# Editing a minibinder against a MobA-like NTP transferase domain-containing protein

The target is a MobA-like NTP transferase domain-containing protein.

Target sequence: MDDYASHSPLVGASRGFENSSGEYTLLLPCDTPFLSAEILLLLMELCVNRDAAVPRWPNDYIEPLQAVYRTRAALAASKKALNEGRMDMRSMIGNLKRVRYVSTIVLREIDPELRTFFNVNTPADLKMAELILEKER

Starting binder sequence: MKLDLSDAVYLRRTKKSILYIFRYKDGVVAFRADLKNKTIRVIKDNEELIKFFKEVLKAQGLGGFEVE

Predicted complex (target, then binder):
């Protein structure tokens, strides 16, 4: 079992950036059965010439684990945050300079229910996901 | 900073609507044209953004739009 995600998503992300050979790294969350390919492609386009493209909700909550990062900048930012004793993704993002925040109000025009951000964490979430798939038959 | 068509990062056209998404400052802006009702909806309303999008639609041969 890889317990880096259970301890700190930042440690897992930092290892991902370290092991990535691309100029940009796409982070994908676990247990999100309705990921939108259109939104992921859009985030990749929006990160060109930026350090990150990160979805942001109107209440300022972000989705840092469904986001695109410039690999070298994000690796350095993640290591800086970890060296300072920070374990959260927002601290890494605070160390980046050219972040594009992508409003979920705009993303709703592609995915009206924002199913791309639906996480399956509980049996109730799994039941809801099953009902959604049955409706699409 | 003003918008240009080269800032477009997403386009989807159906029989009912056109959706454009552009890079804008440190974020994004979206426009949707309803082709049946001839209306425009935008996430960041202002007169310059609406004028810009009407010109984009004119370049595609589409006119007669009003803001929702």

All structures and binding outcomes here are computed predictions, not laboratory measurements.

## Round 1

Predicted affinity is about unchanged after editing binder glycine 27 to lysine. Both residues hydrogen-bond to target Arg100 through the backbone of strand 3, and the lysine side chain adds no contact. The starting design remains the baseline.

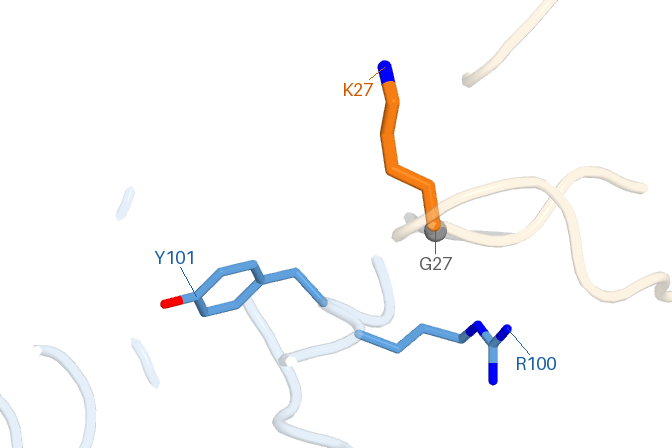
Glycine 27 to lysine near target Arg100 and Tyr101, with the old residue gray, the new orange and the target's residues blue. Throughout, dashed lines are the polar contacts of just the one model drawn; only those that persist from model to model count as bonds in the text.

## Round 2

If binder alanine 30 is edited to glutamate, binding is predicted to be far weaker. The alanine, on strand 3, rests against target Val106, whereas the variant cannot be placed reliably on the target. A longer, charged side chain probably fits poorly against that hydrophobic surface.

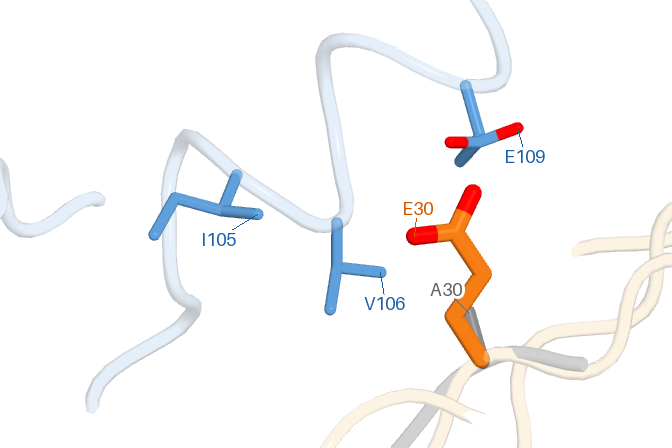
Alanine 30 to glutamate, overlaid on the baseline's pose, with target Ile105, Val106 and Glu109.

## Round 3

The arginine 23 to phenylalanine variant is expected to bind far less strongly. Binder Arg23, on strand 2, lies against target Arg100 despite their shared positive charge. Phenylalanine removes that repulsion but leaves no dependable binding mode, suggesting that arginine's reach or polar tip outweighs the cost.

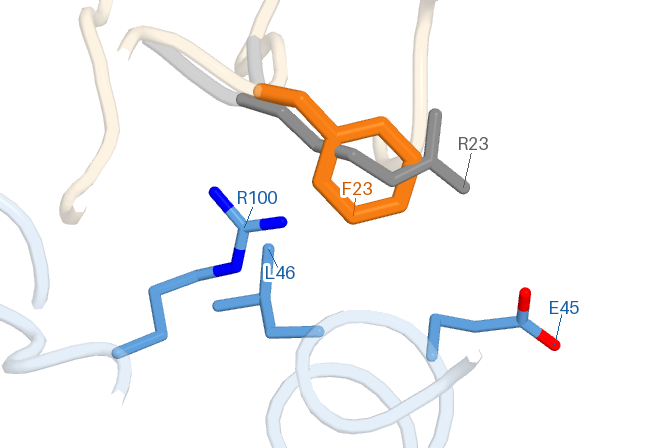
Arginine 23 to phenylalanine, with target Glu45, Leu46 and Arg100.

## Round 4

For lysine 25 to aspartate, the prediction is about the same binding. This binder loop position hydrogen-bonds through its backbone to target Arg50 and Arg100 before and after, which may explain why reversing the side chain's charge matters little. The baseline keeps lysine.

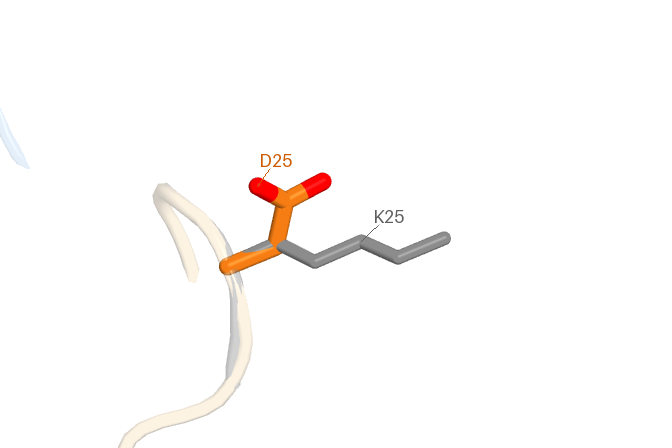
Lysine 25 to aspartate, with no target residue close enough to draw.

## Round 5

Predicted affinity falls steeply after editing binder leucine 19 to phenylalanine. The leucine, on strand 2, sits against target Glu109; with phenylalanine, the binder's placement becomes uncertain. The rigid ring may be too bulky for this space.

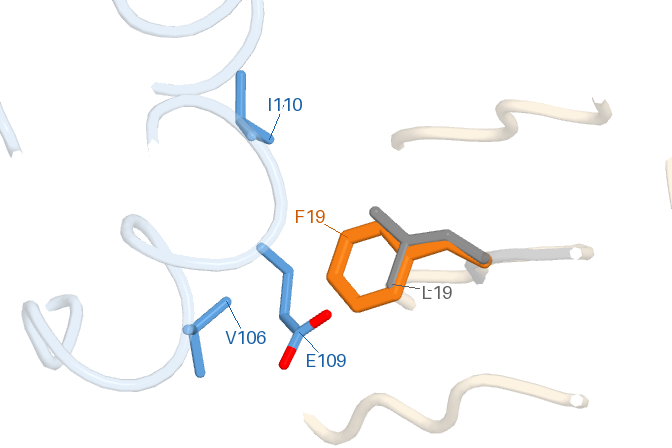
Leucine 19 to phenylalanine, with target Val106, Glu109 and Ile110.

## Round 6

If binder arginine 32 is edited to glutamine, weaker binding is expected. From strand 3, arginine forms a salt bridge with target Glu109 and hydrogen-bonds to its backbone. Glutamine, shorter and neutral, keeps no lasting contact, which likely accounts for the decline.

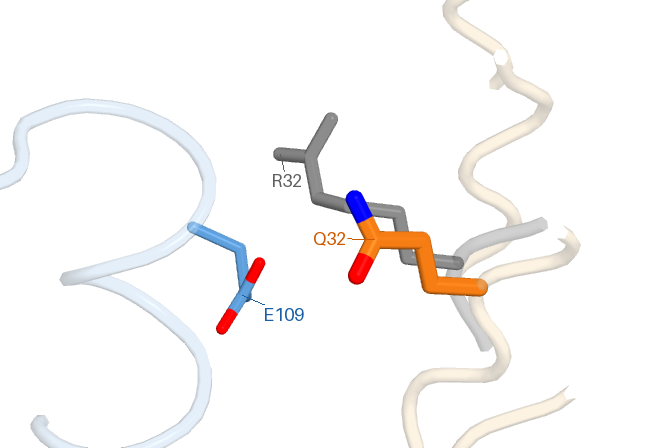
Arginine 32 to glutamine, with target Glu109.

## Round 7

The lysine 36 to glutamate variant is predicted to bind about as strongly as the baseline. Neither residue engages the target consistently from this binder loop, so its charge appears to matter little. The edit is not kept.

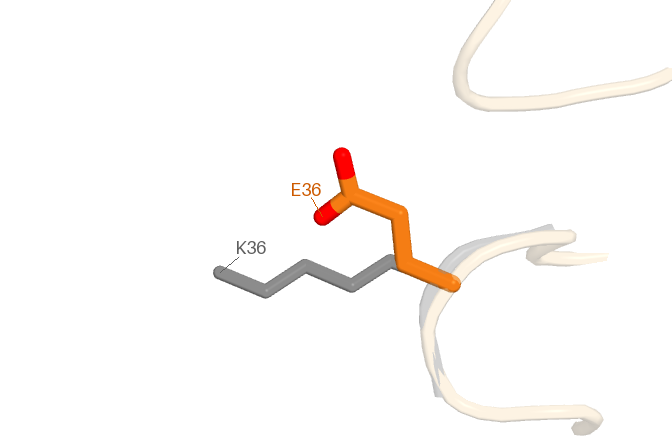
Lysine 36 to glutamate, with no target residue near enough to show.

## Round 8

For binder glycine 27 to glutamate, the prediction is better binding. The backbone hydrogen bond to target Arg100 persists, and the new carboxylate forms a salt bridge with target Arg56. Since lysine brings no gain here, negative charge is the likely benefit. The Glu27 design becomes the baseline.

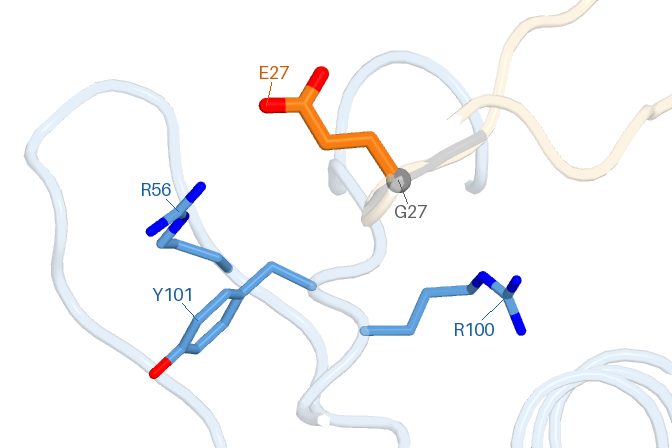
Glycine 27 to glutamate, with target Arg56, Arg100 and Tyr101.

## Round 9

Computed affinity is greatly reduced after editing binder arginine 23 to histidine. In the current baseline, Arg23 forms a salt bridge with target Glu45 while still lying against target Arg100. The variant has no reliably modelled position on the target. Histidine, shorter and mostly uncharged, probably cannot supply the same interactions.

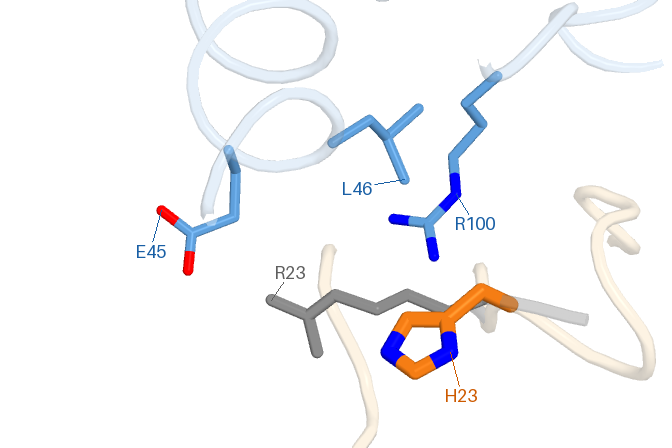
Arginine 23 to histidine, with target Glu45, Leu46 and Arg100.

## Round 10

If binder arginine 12 is edited to leucine, predicted binding stays about as strong. The arginine, on strand 1, forms a salt bridge with target Glu38, while leucine makes no persistent contact. That bridge apparently contributes little, as can happen when water competes for the charges. The baseline retains Arg12.

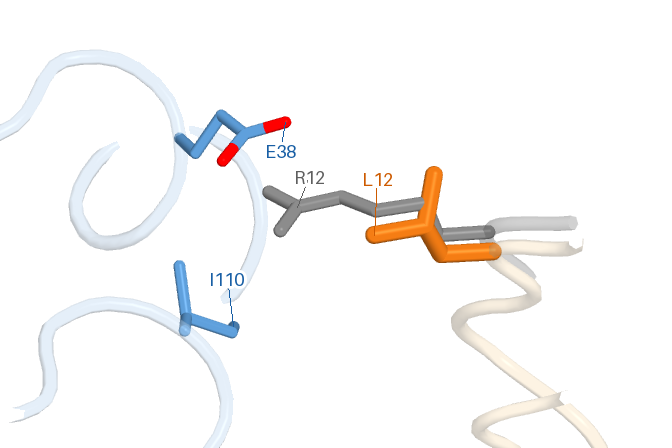
Arginine 12 to leucine, with target Glu38 and Ile110.

## Round 11

The arginine 23 to glutamate variant is predicted to bind far less strongly. Binder Glu23 trades the salt bridge with target Glu45 for one with target Arg100, and lies against that residue and target Leu46. Binder Val28 also gains contact with Arg100.

Nearby, however, backbone hydrogen bonds disappear: binder Lys25 to target Arg50, binder Asp26 to target Tyr101, and binder Glu27 to target Arg100. The new charge pair seems to come at the price of displacing the neighboring loop.

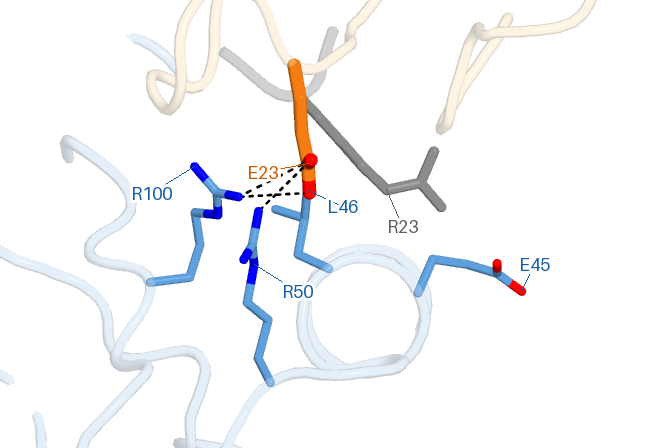
Arginine 23 to glutamate, with target Glu45, Leu46, Arg50 and Arg100.

## Round 12

For binder glutamate 27 to tyrosine, the computed result is weaker binding. Tyrosine preserves the backbone hydrogen bond to target Arg100 but loses the salt bridge with target Arg56. This supports the inference that the position benefits from negative charge more than from size.

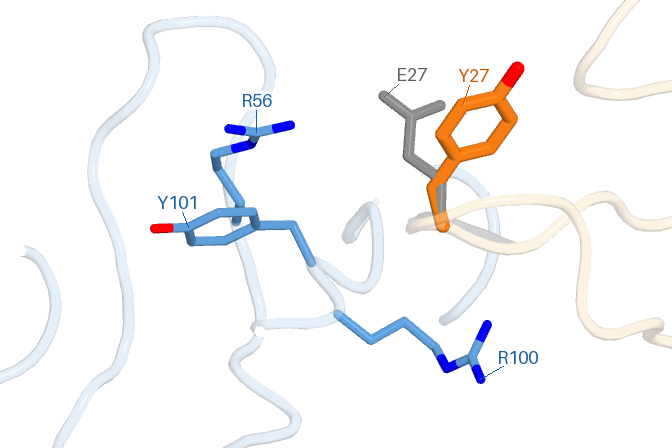
Glutamate 27 to tyrosine, with target Arg56, Arg100 and Tyr101.

## Round 13

Predicted affinity drops sharply after editing binder alanine 30 to glycine. Removing the methyl group ends the contact with target Val106, and binder Ile43 loses its contacts with target Ile105 and Glu109. Glycine may also loosen the strand. Together with round 2, this suggests a small space that needs filling.

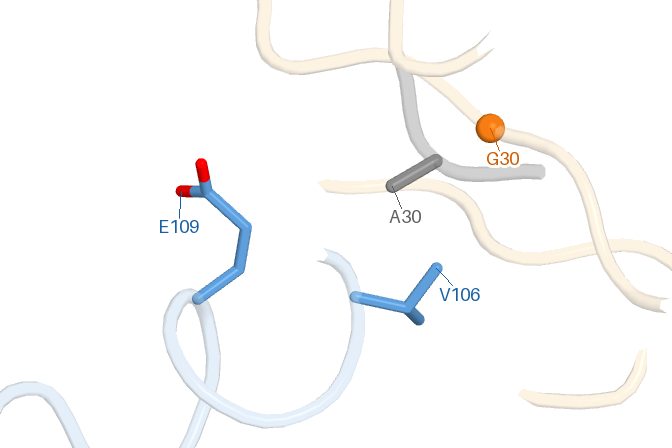
Alanine 30 to glycine, with target Val106 and Glu109.

## Round 14

If binder valine 9 is edited to phenylalanine, much weaker binding is predicted. The valine, on strand 1, nestles against Leu42, Glu45 and Leu46 on a target helix. No trustworthy arrangement emerges for the variant, plausibly because the ring crowds that helix.

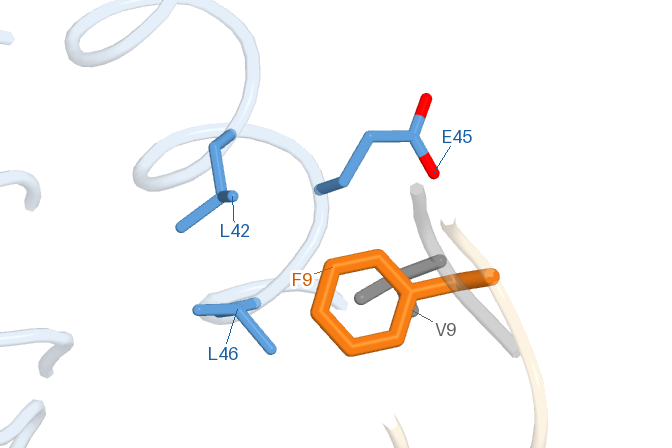
Valine 9 to phenylalanine, with target Leu42, Glu45 and Leu46.

## Round 15

The phenylalanine 22 to histidine variant is expected to bind more strongly. Neither residue, on binder strand 2, makes sustained contact with the target, but neighboring Arg23 gains a hydrogen bond to the backbone of target Glu45. The benefit may therefore be indirect, through a small adjustment of the strand. His22 joins Glu27 in the baseline.

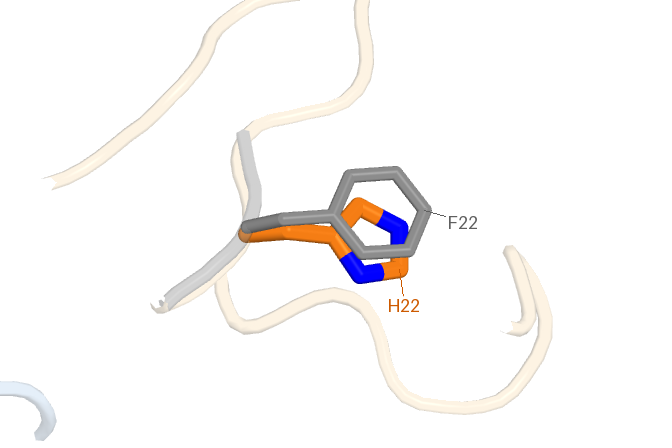
Phenylalanine 22 to histidine, with no target residue close enough to draw.

## Round 16

For binder isoleucine 21 to glycine, the prediction is far worse binding. The isoleucine reaches from strand 2 to target Leu42, Val106 and Ile110. Without it the binder has no convincing bound position, probably because this hydrophobic patch is left uncovered and the strand is more flexible.

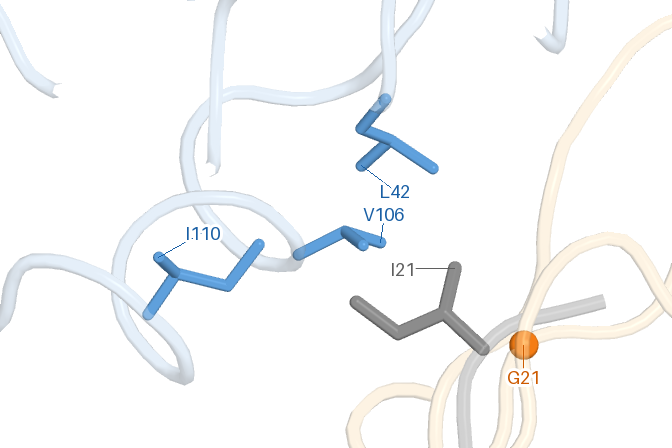
Isoleucine 21 to glycine, with target Leu42, Val106 and Ile110.

## Round 17

Modelled affinity is much lower after editing binder leucine 49 to isoleucine. Neither residue, in helix 1, holds a contact with the target, yet binder Ile21 loses touch with target Leu42. Branching nearer the backbone may disturb the binder's own packing, but the contacts do not explain so large a loss.

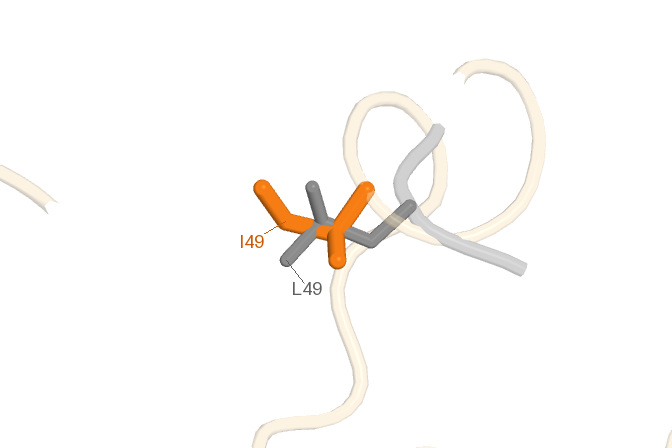
Leucine 49 to isoleucine, with no target residue near enough to show.

## Round 18

If binder valine 9 is edited to isoleucine, binding is expected to be far weaker. Both residues touch target Leu42 and Leu46, so the contacts offer no explanation. Taken with phenylalanine in round 14, the result suggests little room for anything larger than valine.

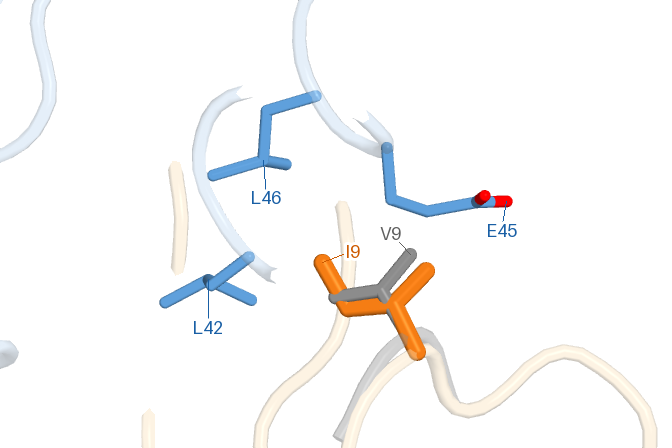
Valine 9 to isoleucine, with target Leu42, Glu45 and Leu46.

## The final design

The best design carries glycine 27 to glutamate and phenylalanine 22 to histidine. It is predicted to bind far better than the starting design, with moderate confidence in the modelled interface.

Final binder sequence: MKLDLSDAVYLRRTKKSILYIHRYKDEVVAFRADLKNKTIRVIKDNEELIKFFKEVLKAQGLGGFEVE

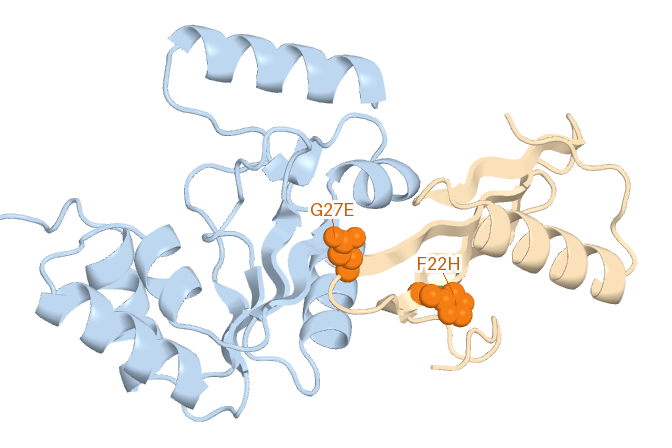
The final complex, with the target pale blue, the binder pale orange and the edited side chains, His22 and Glu27, as orange spheres.

## What this target wants from a binder

The predictions favor closely fitted hydrophobic side chains against target Leu42, Leu46, Val106 and Ile110: valine at binder position 9, isoleucine at 21 and alanine at 30, with leucine at 19 beside target Glu109. Binder Tyr10, Val28 and Ile43 also cover this surface, though alternatives are untested.

Around that patch, they favor complementary charges: binder Arg23 with target Glu45, binder Glu27 with target Arg56, and binder Arg32 with target Glu109. Binder Asp26 and Arg41, both unedited, pair with target Arg50 and Glu109 respectively. Histidine is preferred to phenylalanine at binder position 22, while positions 12, 25 and 36 tolerate the edits tried.

In the binder, the predictions argue against added bulk at 9, 19 or 30, glycine at 21 or 30, replacing Arg23 or Arg32, and disturbing the backbone hydrogen bonds of residues 25 to 27. Even a conservative edit without direct target contact, such as leucine 49 to isoleucine, can carry a large predicted cost.